The target is FAD assembly factor SdhE from Hyphomicrobiales.

Target sequence: MIASKAVSCGLDIRRRRIFFRAWHRGIREMDLIFGRYANTHIARLDSKQLDELEYIMSFEDRDLLSWIIGEVKTPNNVDTPIFRDILAYRAGFYLINDRIL

Starting nanobody, numbered sequentially along the chain: DVQLVESGGGLVQPGGSLRLSCAASGFEFSYFRMGWFRQAPGKEREFIGAIDPLFDRTYYADSEQGRFTISRDNSKNTLYLQMNSLRPEDTAVYYCAKRAEPSHSAPDEDDFDYWGQGTLVTVSS

In silico complex, binder last:
Amino acid sequence: MIASKAVSCGLDIRRRRIFFRAWHRGIREMDLIFGRYANTHIARLDSKQLDELEYIMSFEDRDLLSWIIGEVKTPNNVDTPIFRDILAYRAGFYLINDRIL
Amino acid sequence: DVQLVESGGGLVQPGGSLRLSCAASGFEFSYFRMGWFRQAPGKEREFIGAIDPLFDRTYYADSEQGRFTISRDNSKNTLYLQMNSLRPEDTAVYYCAKRAEPSHSAPDEDDFDYWGQGTLVTVSS
């Protein structure tokens, strides 16, 4: 799924920045993980959830991926509701979209 | 709205101890680097130290001599500064500060965008 102007239309500056960063992490797998999540959720997250999402996104892709795939145990202060939502959304996305690939 | 409210300042004798508190609201406290600054009369605001969200790692200005300890309690949205062995030159208004963006750790440069109103600490015999 690609970032589109239609998804970012009407978003405030903060949400547009997060949306852009989610799709431009530089590694295709990570762009898809965060970008797809942002496509669905960014408009409805409240300010505190945006704080949490930006915190999660501040980690390096190497660390994030290792936690997401379960290679390394997720630290307690990273294992947050938003992080778990991202994992669940990715897992559900692959189950639904696996037959399309 | 972001609010930072410092408390615990007052008059203390040299050699004494004081614990400052900073009550935070309007943001998810646990995801931000927080810091302490002070400003003595006629001087520029001085960085004391900061605490990062990840593992509560603390950093202190080079001029700090191990007398101050920063801590935080995320369940109470409160930042603390424990000050020991106080000296007259520690007399200042003490400010807590919030970093501009949430992050697991500080980058090379600190970027604090919000300060509280401050609490006055006077060290005098």

All structures and changes in binding described here are computed predictions, and none has been checked by experiment.

## Trial 1: H104V

H104V, in the binder's CDR3 loop, ranks worse than the starting design, which serves as the baseline. The histidine lies against target Y55, S58 and F59 and hydrogen-bonds with S58 through both backbone and side chain. The variant cannot be placed reliably, but valine's short, nonpolar side chain could not supply the latter bond.

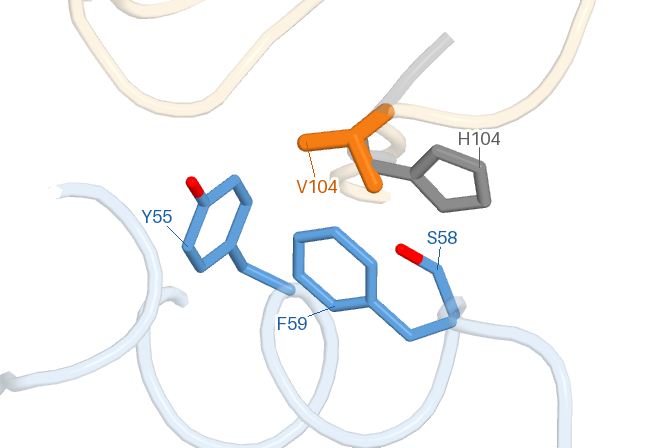
H104V, with the old side chain in gray, the new one in orange, and target Y55, S58 and F59 in blue. Throughout, dashed lines are the polar contacts of just the one model drawn; some don't hold up in repeat predictions, and the text doesn't count them.

## Trial 2: P102I

The CDR3 replacement P102I is predicted to weaken binding. Proline rests against target D51, E54 and Y55 on a helix, whereas the isoleucine variant has no dependable binding geometry. The compact ring may both fit this surface and hold the loop in shape.

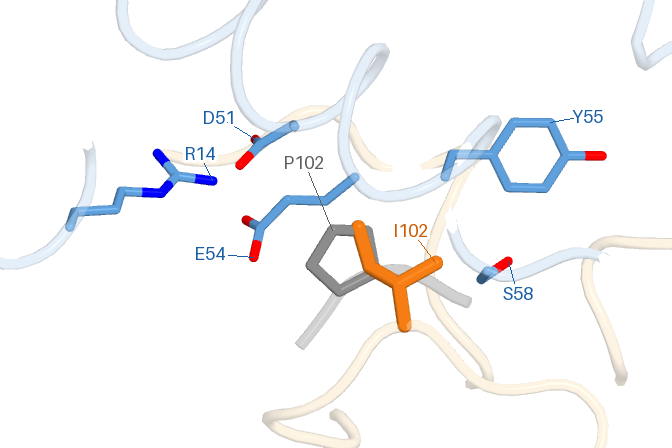
P102I beside target R14, D51, E54, Y55 and S58.

## Trial 3: E28W

For E28W, in CDR1, the predicted effect is negative. Glutamate contacts target K48 and D51, and its backbone hydrogen-bonds to D51. The variant's placement is uncertain, though a bulky indole may be hard to accommodate where the backbone comes so near the helix.

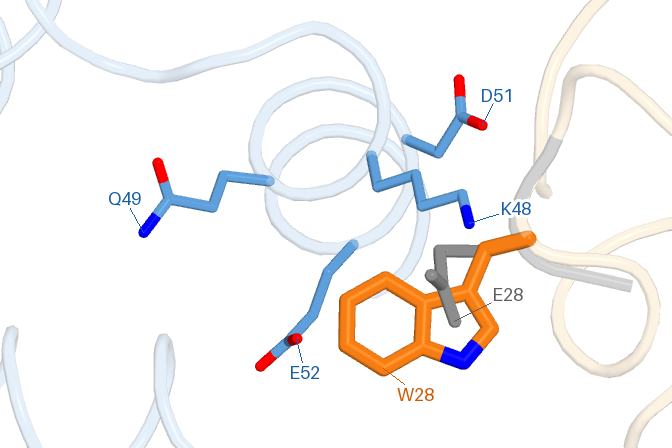
E28W with target K48, Q49, D51 and E52.

## Trial 4: F27P

F27P, also in CDR1, is expected to reduce affinity. Phenylalanine only grazes target D51, and the variant yields no trustworthy complex, so contacts explain little. Proline removes an aromatic ring and restricts the backbone, either of which could disturb the loop.

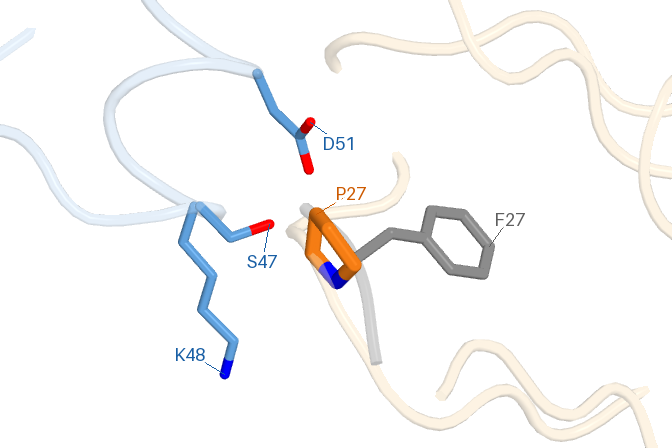
F27P overlaid on the earlier design's pose, near target S47, K48 and D51.

## Trial 5: Y31E

The CDR1 variant Y31E ranks worse. Tyrosine lies across target D51, E52 and Y55, while the glutamate variant's position is unresolved. Losing the ring and bringing a negative charge toward two acidic residues are both plausible costs.

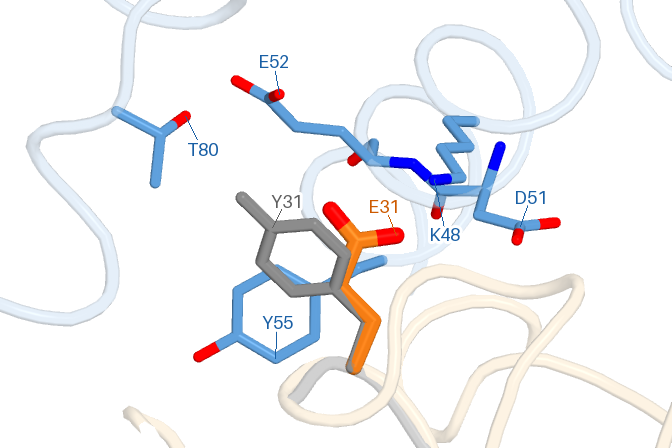
Y31E overlaid on the earlier design's pose, with target K48, D51, E52, Y55 and T80.

## Trial 6: E28A

E28A is predicted to strengthen binding greatly and becomes part of the baseline. Alanine keeps the contacts with target K48 and D51, including the backbone hydrogen bond, although binder Y31 loses its contact with D51. Added contacts therefore do not explain the gain. A methyl group probably fits more easily against the helix, and it removes a negative charge near D51.

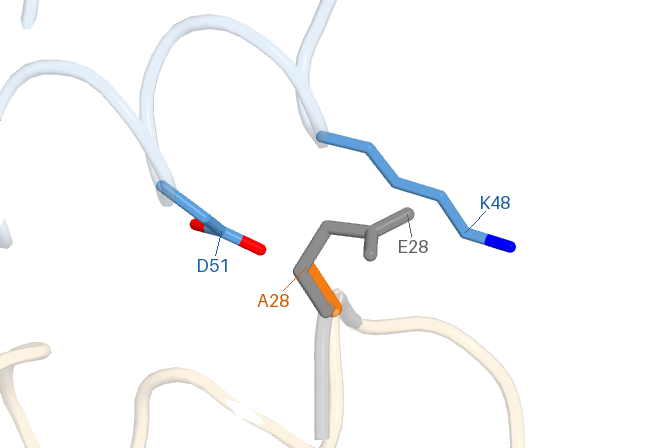
E28A against target K48 and D51.

## Trial 7: R99S

R99S, in CDR3, ranks worse than the new baseline. Neither arginine nor serine touches the target consistently, so the interface offers no direct explanation. The arginine might help support the binder's own loop.

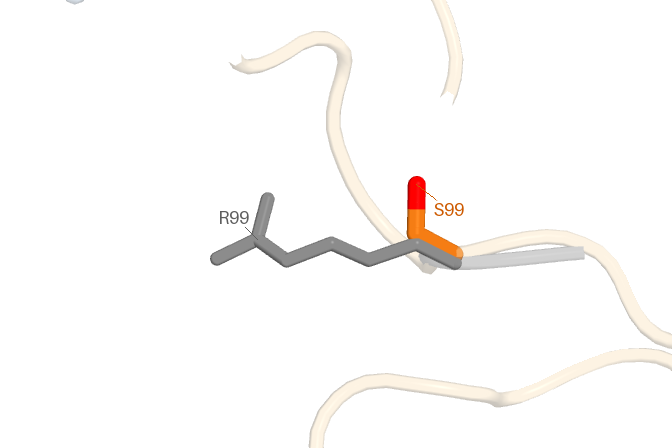
R99S, with no target residue close enough to draw.

## Trial 8: L54P

The predicted effect of L54P, in CDR2, is negative. Leucine meets target F59, whereas proline meets target N77, both loop residues. The change of partner need not be the cause, since proline also offers less nonpolar reach and constrains the backbone.

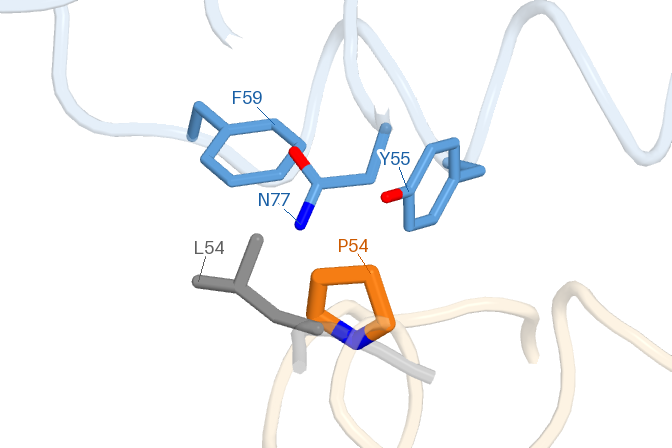
L54P among target Y55, F59 and N77.

## Trial 9: Y31R

Y31R is expected to reduce affinity sharply. In this baseline the tyrosine touches target E52, Y55 and T80, and with arginine no reliable arrangement emerges. A positive charge might seem suited to the acidic surroundings, but both charges now rank below tyrosine, suggesting that ring packing matters more.

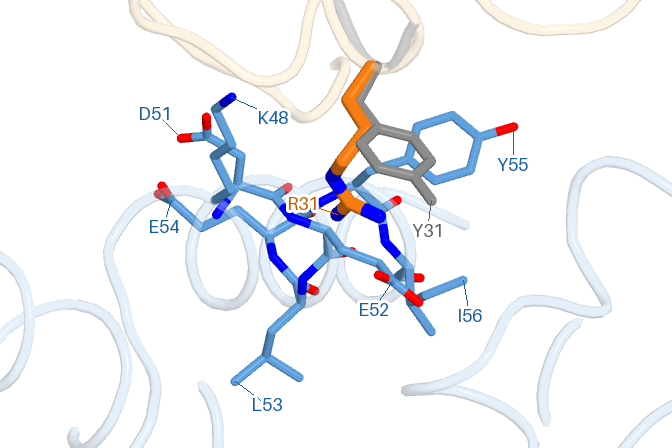
Y31R overlaid on the earlier design's pose, near target residues including D51, E52 and Y55.

## Trial 10: A28V

With A28V, the design ranks worse. Valine preserves the contacts with target K48 and D51 and the backbone hydrogen bond. Elsewhere, binder Y31 regains target D51, while binder P53 loses target Y55. The branched side chain may shift how the nanobody sits.

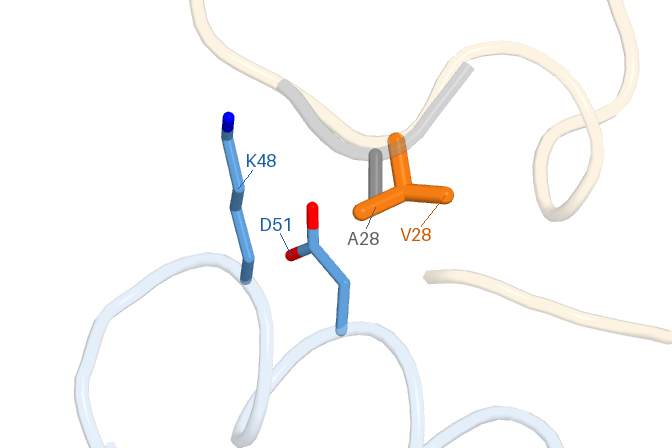
A28V against target K48 and D51.

## Trial 11: A28R

A28R is predicted to weaken binding substantially. Alanine's fit against target K48 and D51 gives way to an ill-defined complex. Arginine could in principle pair with D51, but its length, and perhaps repulsion from K48, appear to outweigh that possibility.

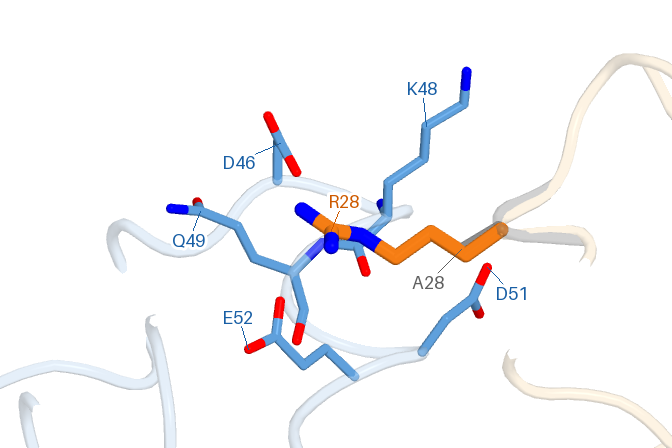
A28R overlaid on the earlier design's pose, with target D46, K48, Q49, D51 and E52.

## Trial 12: A28L

A28L ranks far worse than the baseline. The model cannot settle where this variant sits, so alanine's contacts with target K48 and D51 may not survive. Because leucine is uncharged, the result points to size as the shared problem at this position.

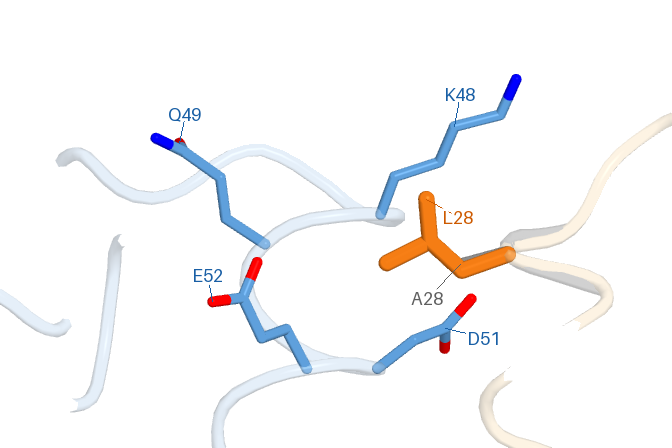
A28L overlaid on the earlier design's pose, with target K48, Q49, D51 and E52.

## Trial 13: Y31W

Y31W has a strongly negative predicted effect. Tyrosine fits against target E52, Y55 and T80, but the tryptophan variant finds no convincing placement. Aromatic character alone seems insufficient, perhaps because the indole is too large or lacks the hydroxyl.

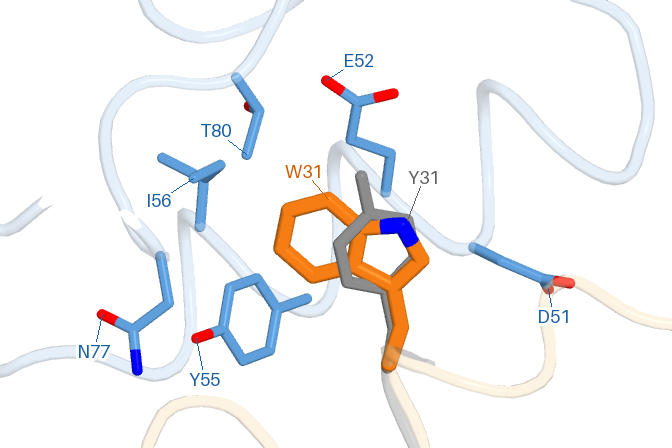
Y31W overlaid on the earlier design's pose, near target residues including E52, Y55 and T80.

## Trial 14: Y31L

Y31L is expected to reduce affinity. Leucine retains target E52 and Y55 but not T80, and binder A28 loses its contact with target K48. A smaller nonpolar group apparently reproduces only part of tyrosine's fit.

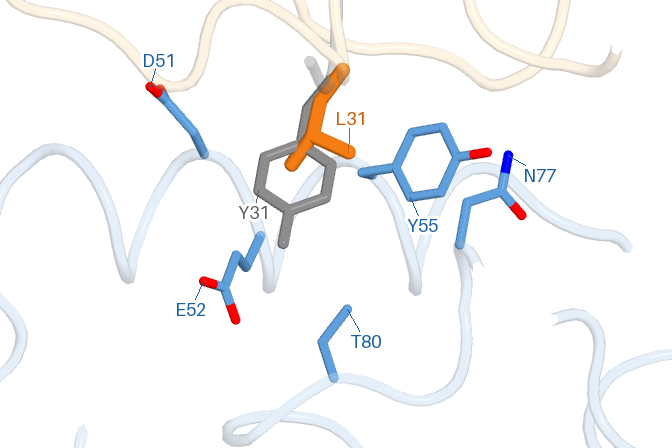
Y31L with target D51, E52, Y55, N77 and T80.

## Trial 15: F55G

F55G, in the binder's CDR2, is expected to enhance affinity and joins E28A in the baseline. Phenylalanine only brushes target N77, and glycine makes no lasting contact, but binder Y31 regains target D51. Removing the ring or freeing the backbone may let neighboring residues settle better.

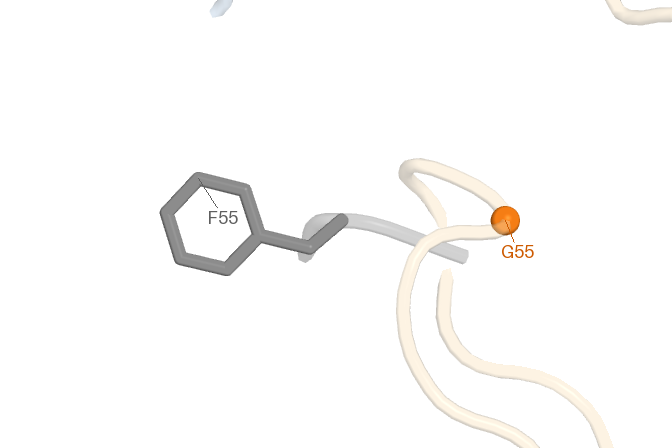
F55G, with the old binder overlaid on the new pose and no target residue close enough to draw.

## Trial 16: S30Q

S30Q, in CDR1, ranks better and is carried forward. Neither serine nor glutamine has a persistent partner on the target, so the contacts leave this gain unexplained.

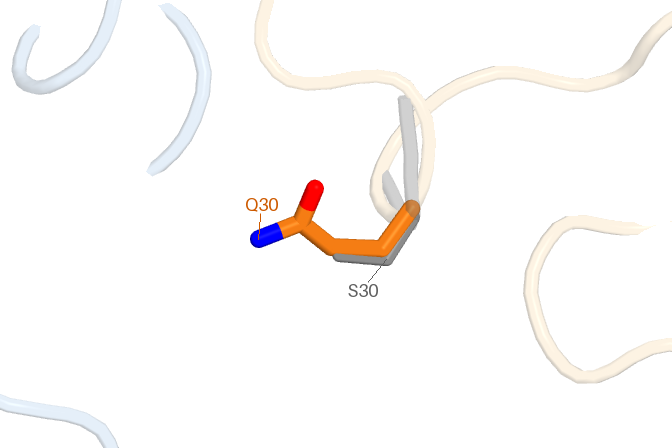
S30Q, with no target residue within drawing range.

## What the target favors

The best design is E28A+S30Q+F55G, which ranks far better than the start and has a confidently modelled interface.

Final sequence: DVQLVESGGGLVQPGGSLRLSCAASGFAFQYFRMGWFRQAPGKEREFIGAIDPLGDRTYYADSEQGRFTISRDNSKNTLYLQMNSLRPEDTAVYYCAKRAEPSHSAPDEDDFDYWGQGTLVTVSS

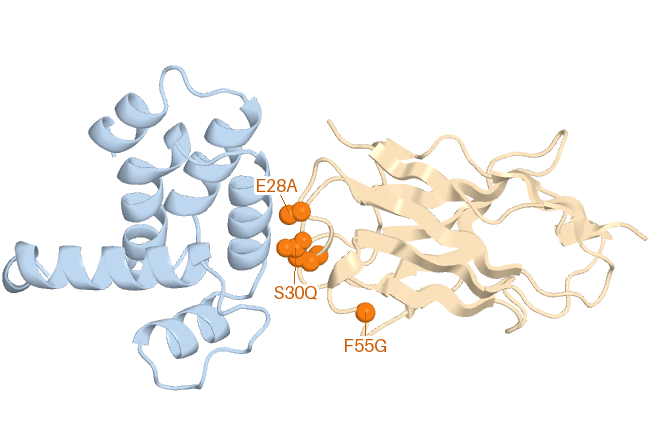
The final complex, with the target in pale blue, the binder in pale orange, and side chains that differ from the start as orange spheres.

The predictions favor a close fit to the target helix bearing K48, D51, E52, E54, Y55 and S58. In CDR1, binder A28 meets K48 and hydrogen-bonds through its backbone to D51, while binder Y31 covers D51, E52 and Y55. In CDR3, binder P102 rests on D51, E54 and Y55, and binder H104 touches Y55 and F59 and hydrogen-bonds with S58. Binder L54 now lies against target N77.

Other contacts come from positions that were not varied. Binder F32 touches target D51, and binder P53 touches target Y55. Binder E101 forms salt bridges with target R17 and R21, despite the like charge of target E54 nearby.

Among the side chains compared, the predictions prefer a small alanine at binder position 28, tyrosine at 31, leucine at 54, a compact proline at 102 and a hydrogen-bonding histidine at 104. Outside the main contacts, they favor F27, Q30, G55 and R99 in the binder. They disfavor bulk at 28, charge or a larger ring at 31, and proline at 27 or 54. Although the helix is rich in acidic residues, arginine at 28 or 31 is predicted to weaken binding greatly, so shape appears to count for more there than opposite charge.